# A nanobody against E. coli single-stranded DNA-binding protein

The surface this nanobody covers lies on the SSB domain of Escherichia coli single-stranded DNA-binding protein. It comprises a helix, neighbouring strands and a loop, with hydrophobic side chains flanked by charged ones.

Target sequence: VNKVILVGNLGQDPEVRYMPNGGAVANITLATSESWRDKATGEMKEQTEWHRVVLFGKLAEVASEYLRKGSQVYIEGQLRTRKWTDQSGQDRYTTEVVVNVGGTMQ

Starting nanobody: EVQLVESGGGVVQPGGSLRLSCAASGFTFSLAVLYWYRQAAGIERELIASIDLDGDANYVDSVKGRFTISRDNSENTMYLQMNSLRAEDTGLYYCAALVLRRDSGIYRISRYWGQGTLVTVSS

This is the structural model for those sequences.
Amino acid sequence: VNKVILVGNLGQDPEVRYMPNGGAVANITLATSESWRDKATGEMKEQTEWHRVVLFGKLAEVASEYLRKGSQVYIEGQLRTRKWTDQSGQDRYTTEVVVNVGGTMQ
Amino acid sequence: EVQLVESGGGVVQPGGSLRLSCAASGFTFSLAVLYWYRQAAGIERELIASIDLDGDANYVDSVKGRFTISRDNSENTMYLQMNSLRAEDTGLYYCAALVLRRDSGIYRISRYWGQGTLVTVSS
Repeated sequence: VNKVILVGNLGQDPEVRYMPNGGAVANITLATSESWRDKATGEMKEQTEWHRVVLFGKLAEVASEYLRKGSQVYIEGQLRTRKWTDQSGQDRYTTEVVVNVGGTMQ
Repeated sequence: EVQLVESGGGVVQPGGSLRLSCAASGFTFSLAVLYWYRQAAGIERELIASIDLDGDANYVDSVKGRFTISRDNSENTMYLQMNSLRAEDTGLYYCAALVLRRDSGIYRISRYWGQGTLVTVSS
């Protein structure tokens, strides 16, 4: 099973781009935060994680009309790691949460 | 409460036709991407057709030309017209929706599933 649920806030307005075939892609940067009390010190601790979320198709266009920096969202998706090569020729790996994927079982 | 209810399944001879319906409630239907999946015995559930918010449809090769997905936003219903049915089309057919909705100040983008309707193609 490859399923991810995120509840968090957008760090910036969605960025929309178009693939060569004309299909829309929206990139969303989503912050999730946790807090807890450190048992050793009694201090409150907080950790924020940033997630890259990708939407495809017409839904990406429509969602980008509604979502803005600071918008709170609940998103279901799946993890996808893609490989790319940077300017120095080194392989890099980026993990994203992908939404609006056909053919994927829940 | 989001609900998707399939209907129209049944037993049909090879070469026959069936029309499946998926009645939706609990969300803004026009803001959903809609899907038909099927599951044959012993096989993973597979996507067979999708239709986006603008009505643009996509199909897997095995059903292209035989099946037509459509949506009626005024009736909150999606359809699958299945023609020239074959024995390998036998299976449980599910509708699914990828829904954008707002709930208590939160935007929710989630996938929802129906319970399925059985299609049997046999002599």

All structures and outcomes here are computed, and none has been checked by experiment. Residues are numbered sequentially along each chain, without an antibody numbering scheme. Each candidate makes one or two swaps in the reference, the best binder so far.

## Candidate 1

Problem: Does tyrosine in place of Leu98, in CDR3, compromise recognition of the target?

Solution: Yes, predicted recognition suffers. Leucine rests against target Leu59, Val99 and Asn100. Tyrosine loses the last contact and hydrogen-bonds to the backbone of target Glu76, apparently too little to offset a poorer fit.

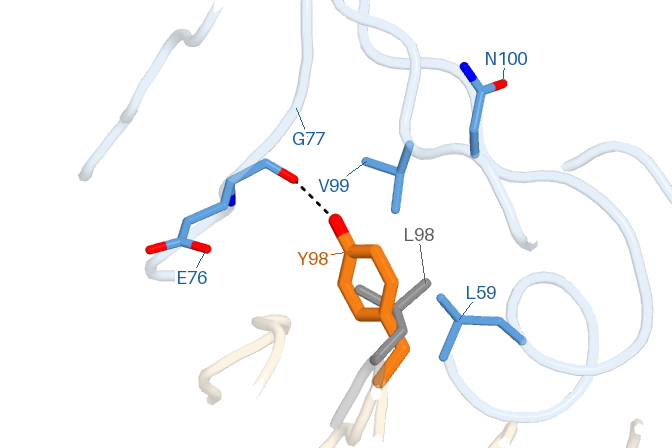
Tyrosine (orange) in place of Leu98 (gray), with target Leu59, Glu76, Val99 and Asn100 in blue. Dashes in these pictures mark polar contacts in a single prediction; the discussion ignores those that don't recur across predictions.

## Candidate 2

Problem: How does aspartate in place of both Tyr35 (CDR1) and Arg111 (CDR3) compare with the reference?

Solution: Its predicted affinity falls short. Position 35 trades a hydrogen bond to target Asn100 for contact with Val101. Asp111 forms a salt bridge with target Lys3 but sits near Glu76, which may repel it.

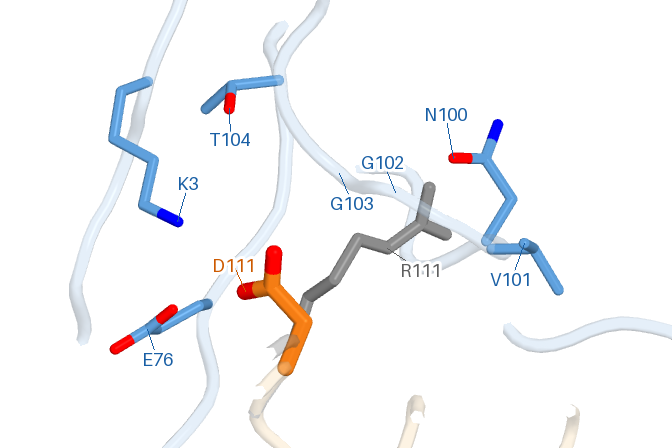
Aspartate in place of Arg111, with target Lys3 and Glu76.

## Candidate 3

Problem: Is isoleucine in place of Leu53, in CDR2, an upgrade?

Solution: No, it is predicted to be a sideways move, and the reference stays. The side chain keeps target Lys58 and exchanges Val62 for Leu59, seemingly an even hydrophobic trade.

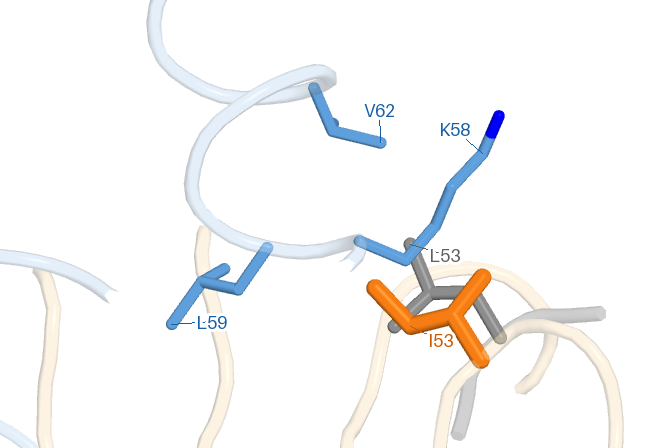
Isoleucine in place of Leu53, with target Lys58, Leu59 and Val62.

## Candidate 4

Problem: With isoleucine in place of Val33 (CDR1) and tyrosine in place of Asp54 (CDR2), would the complex be more or less stable?

Solution: Far less stable, by prediction. Val33 touches target Leu59, and Asp54 forms a salt bridge with target Lys58. Tyrosine cannot supply that charge, but no reliable structure emerges to explain the loss.

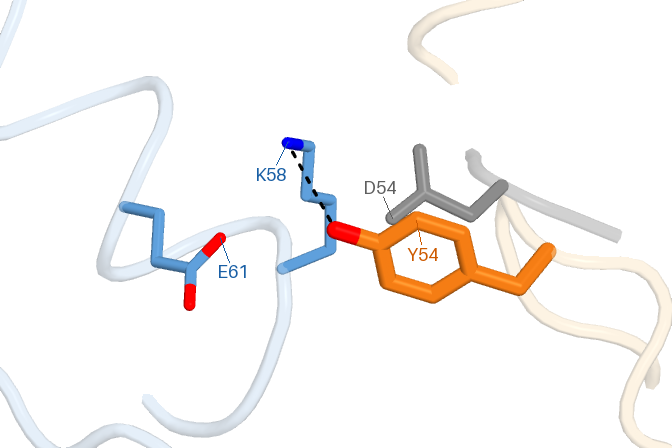
Tyrosine in place of Asp54, with target Lys58 and Glu61.

## Candidate 5

Problem: Do tryptophan in place of Tyr35 and isoleucine in place of Leu98 compromise recognition?

Solution: Yes, modelled recognition weakens. Trp35 meets target Val101 but lacks the hydrogen bond to Asn100. Ile98 keeps target Leu59 while losing Val99 and Asn100. Either swap could be responsible.

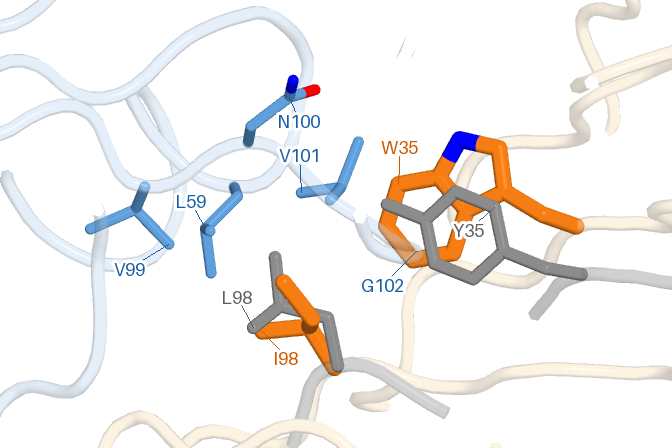
Tryptophan in place of Tyr35 and isoleucine in place of Leu98, with target Leu59, Val99 and Val101.

## Candidate 6

Problem: With lysine in place of Asp54 and histidine in place of Tyr107 (CDR3), how does affinity compare?

Solution: It is predicted to fall far short. In the reference, Asp54 pairs with target Lys58, and Tyr107 lies against target Tyr66 and Leu67. Two lysines might repel, but this candidate's placement is too uncertain to tell.

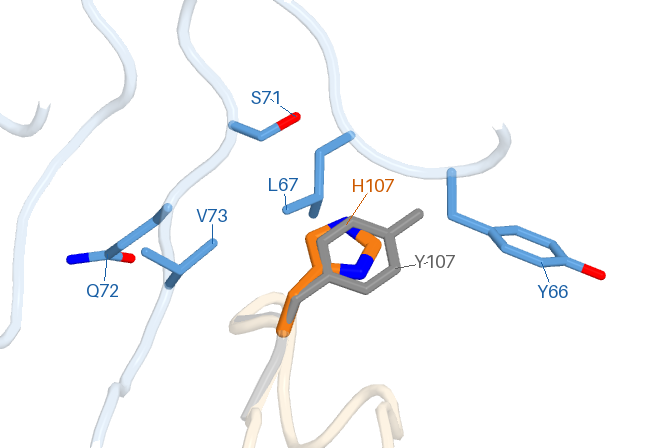
Histidine in place of Tyr107, with target Tyr66 and Leu67.

## Candidate 7

Problem: Are glycine in place of Arg108 and lysine in place of Arg111, both in CDR3, an upgrade?

Solution: No, they are a predicted downgrade. Lys111 settles against target Val101, but Gly108 gives up most of arginine's contact with target Tyr74. Glycine may also loosen this stretch, which pairs with a target strand.

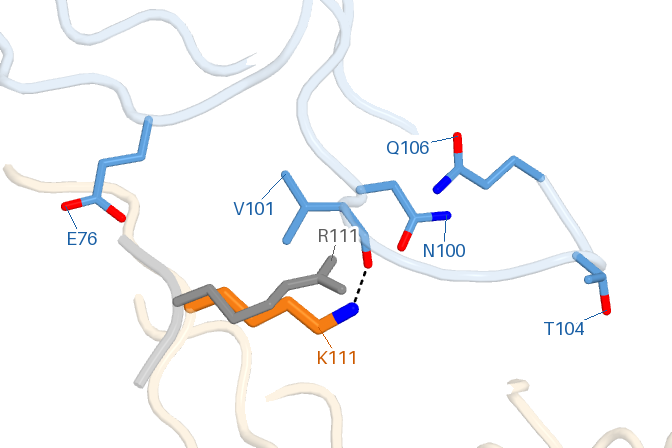
Lysine in place of Arg111, with target Glu76, Asn100 and Val101.

## Candidate 8

Problem: Would phenylalanine in place of Val99 and valine in place of Arg108, both in CDR3, make the complex more or less stable?

Solution: More stable in the model, so this becomes the reference. Phe99 grazes target Leu59, where valine has no lasting contact, and Val108 keeps target Tyr74. Binder Glu44 and Trp113 gain target Thr104 and Met105, respectively. Neither swap can be credited alone.

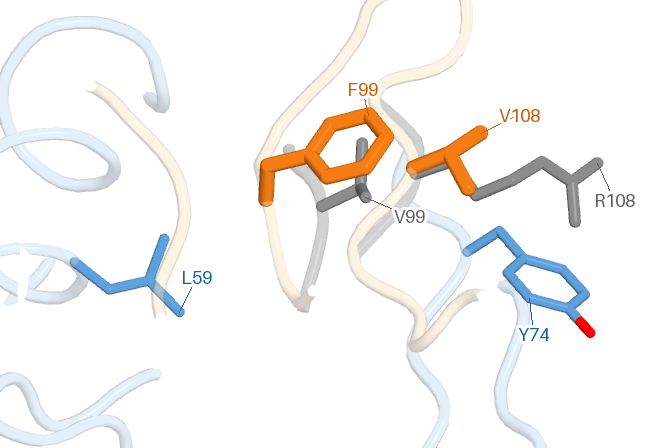
Phenylalanine in place of Val99 and valine in place of Arg108, with target Leu59 and Tyr74.

## Candidate 9

Problem: Do phenylalanine in place of Leu53 and leucine in place of Arg111 compromise recognition?

Solution: Yes, computed recognition declines. Phe53 adds contact with target Val62. However, Arg111 in this reference hydrogen-bonds to the backbone of target Val99 and Val101, and leucine's inability to do so may outweigh that gain.

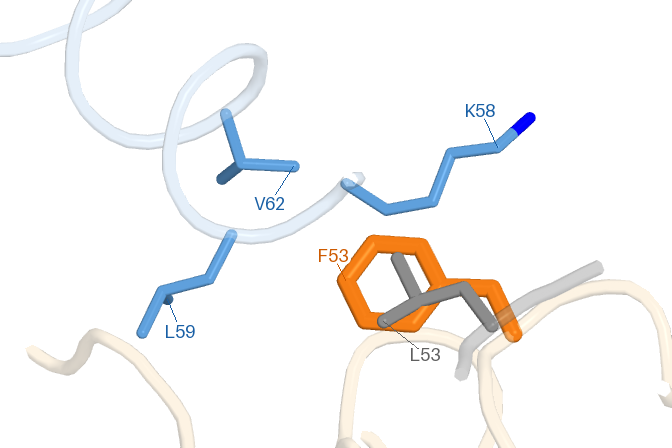
Phenylalanine in place of Leu53, with target Lys58 and Val62.

## Candidate 10

Problem: How does a binder with glutamate in place of Asp54 and valine in place of Phe99 compare?

Solution: It trails the reference in predicted affinity. Glu54 forms a salt bridge with target Lys58, which Asp54 now only brushes. Restoring valine removes the light touch on target Leu59. Phe99 may matter, though the paired swaps leave this open.

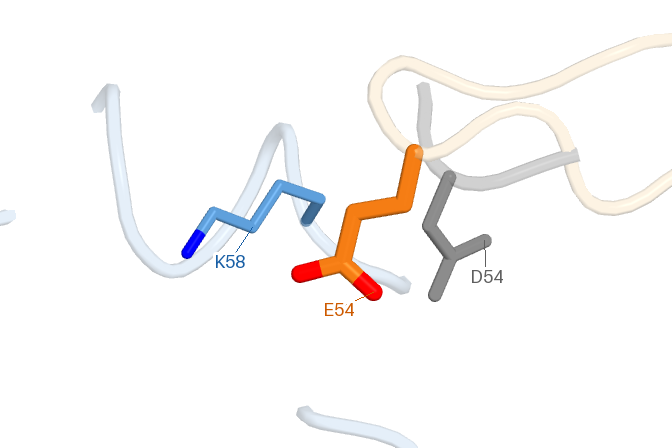
Glutamate in place of Asp54, with target Lys58.

## Candidate 11

Problem: Are aspartate in place of Leu98 and arginine in place of Val108 an upgrade?

Solution: No, they are a large predicted downgrade. Arg108 retains target Tyr74, but Asp98 loses leucine's close fit against target Leu59, Val99 and Asn100. A charge in this largely hydrophobic patch is the likelier cause.

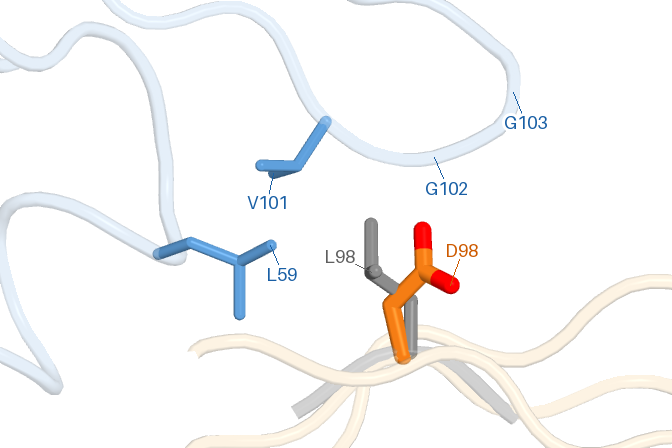
Aspartate in place of Leu98, with the old binder overlaid on the new pose beside target Leu59 and Val101.

## Candidate 12

Problem: With tryptophan in place of Tyr35 and tyrosine in place of Leu98, would the complex be more or less stable?

Solution: It is expected to be far less stable. Both original residues lie near target Asn100, so two larger side chains may crowd that region. The new contacts cannot be modelled reliably.

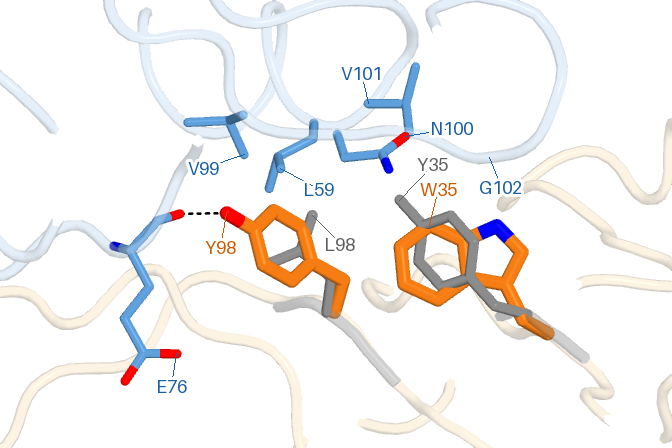
Tryptophan in place of Tyr35 and tyrosine in place of Leu98, with target Leu59, Val99 and Asn100.

## Candidate 13

Problem: Do alanine in place of Asn58 (CDR2) and arginine in place of Val108 compromise recognition?

Solution: No, predicted recognition is about the same, and the reference stays. Binder position 58 makes no lasting contact either way. Valine and arginine both lean on target Tyr74, suggesting that either serves at 108.

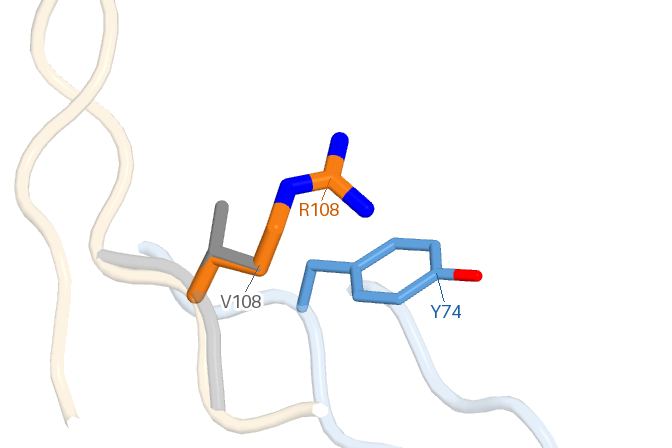
Arginine in place of Val108, with target Tyr74.

## Candidate 14

Problem: With leucine in place of Ile109 and histidine in place of Arg111, both in CDR3, how does affinity compare?

Solution: Computed affinity falls far below the reference. Ile109 nestles against target Val73 and Ile75 and pairs its backbone with Tyr74 and Glu76, while Arg111 bonds to the target backbone nearby. The swaps may disturb this arrangement, but no dependable pose shows how.

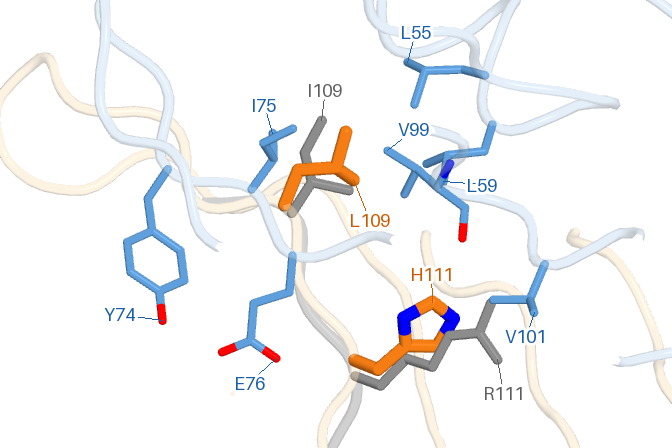
Leucine in place of Ile109 and histidine in place of Arg111, with target Tyr74, Ile75 and Glu76.

## Candidate 15

Problem: Is tyrosine in place of Val33 an upgrade?

Solution: Yes, it is a large predicted upgrade and becomes the reference. Valine only skims target Leu59 and Asn100. Tyrosine reaches Leu59 and Val101 and hydrogen-bonds to the backbone of target Lys58, apparently filling a gap. Binder Tyr35 also gains contacts with target Val101 and Gly103.

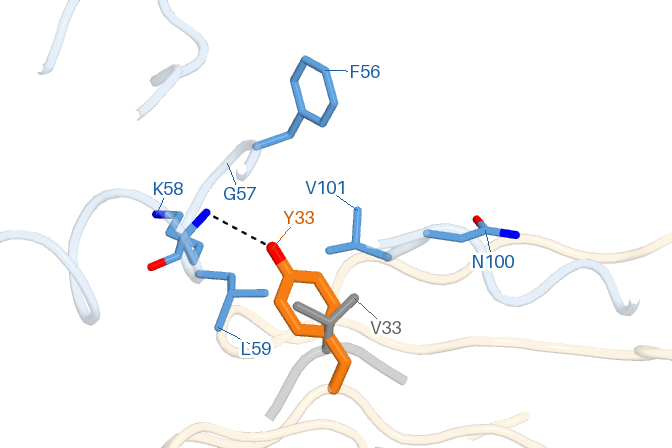
Tyrosine in place of Val33, with target Lys58, Leu59 and Val101.

## Candidate 16

Problem: Would glutamate in place of Tyr107 make the complex more or less stable?

Solution: Less stable, by prediction. The backbone hydrogen bonds to target Gln72 and Tyr74 survive, but contacts with Tyr66 and Ser71 disappear. The ring seems to contribute something beyond strand pairing.

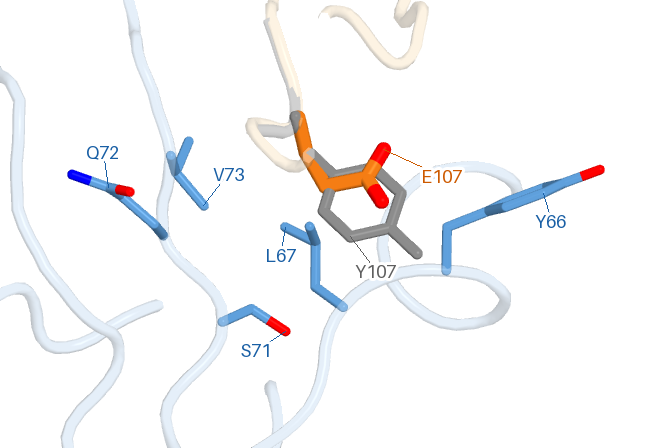
Glutamate in place of Tyr107, with target Tyr66, Leu67 and Ser71.

## Candidate 17

Problem: Does tryptophan in place of Tyr35, on its own, compromise recognition?

Solution: Yes, predicted recognition is compromised. Tryptophan still touches target Val101 but loses the bond to its backbone and the contact with Gly103. Binder Tyr37 also loses target Gly103 and Met105, suggesting that the larger ring disrupts the fit along this loop.

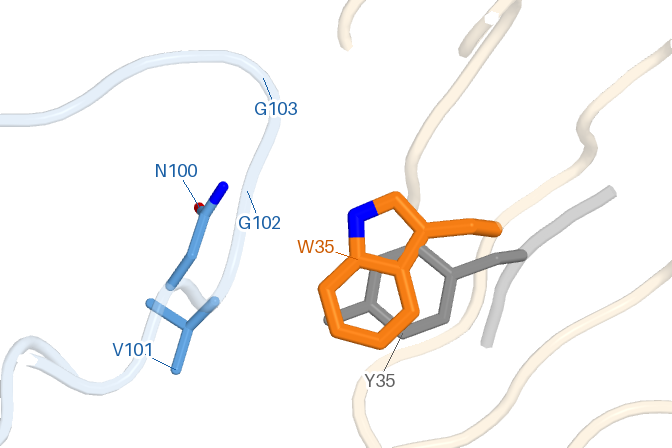
Tryptophan in place of Tyr35, with target Val101 and Gly103.

## Candidate 18

Problem: How does a binder with arginine in place of Ser30 (CDR1) and lysine in place of Ser110 (CDR3) compare?

Solution: It outperforms the reference in predicted affinity, and both swaps carry forward. Lys110 replaces serine's hydrogen bond to target Glu76 with a salt bridge and adds contact with Tyr74. Position 30 has no lasting contact before or after, so the charge pair is a plausible explanation, though untested alone.

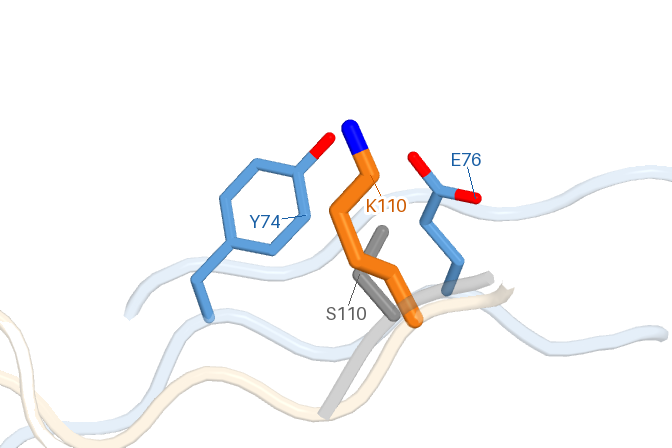
Lysine in place of Ser110, with target Tyr74 and Glu76.

## Candidate 19

Problem: Are leucine in place of Tyr33 and lysine in place of Asn58 an upgrade?

Solution: No, they are a computed downgrade. Leu33 keeps target Leu59 but loses Val101 and the backbone bond to target Lys58. Binder Tyr35 and Tyr37 lose their hydrogen bonds too. The new lysine reaches target Met105 and Gln106, apparently without compensating.

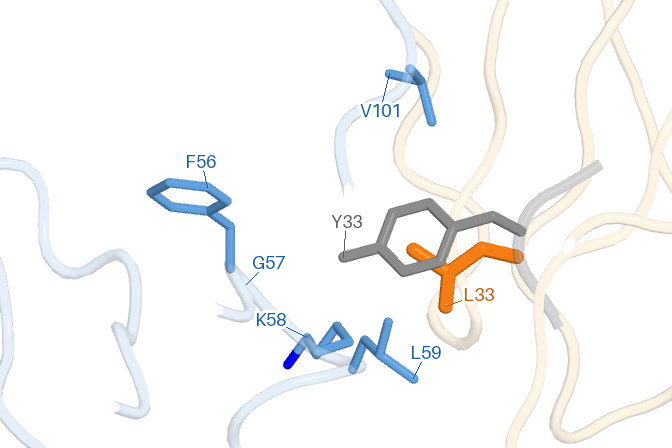
Leucine in place of Tyr33, with target Lys58, Leu59 and Val101.

## What this target wants

The best design is candidate 18, predicted to bind far better than the start. It carries Arg30, Tyr33, Phe99, Val108 and Lys110.

Final sequence: EVQLVESGGGVVQPGGSLRLSCAASGFTFRLAYLYWYRQAAGIERELIASIDLDGDANYVDSVKGRFTISRDNSENTMYLQMNSLRAEDTGLYYCAALFLRRDSGIYVIKRYWGQGTLVTVSS

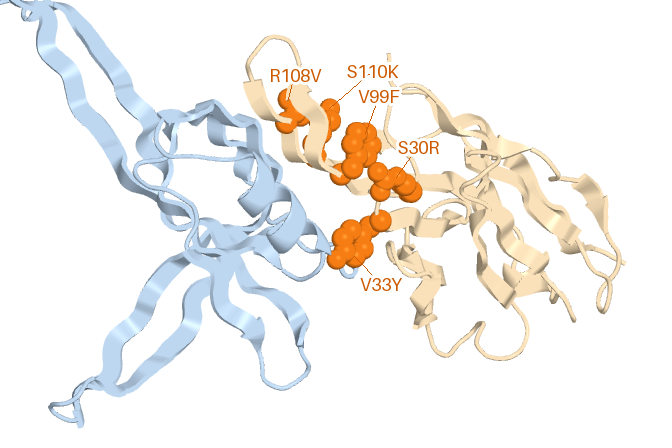
The final complex, with the target pale blue, the binder pale orange and the changed side chains as orange spheres.

The predictions favor a CDR3 that pairs with the target strand from Gln72 to Glu76. Along it, they favor an aromatic ring at binder position 107, valine or arginine at 108, isoleucine at 109, probably a positive charge at 110, and arginine at 111 to reach the target backbone.

Between the target's helix and loop, they favor binder Tyr33, the clearest single gain, and Tyr35, both combining ring contacts with hydrogen bonds to the target backbone. Leucine suits 98, leucine or isoleucine suits 53, and Asp54 complements target Lys58. Arg30 and Phe99 accompany improvements, but their own contributions are unresolved.

The predictions argue against tryptophan at 35, tyrosine at 98 and glutamate at 107. Paired swaps also suggest avoiding aspartate at 98 or 111, glycine at 108, and the loss of negative charge at 54.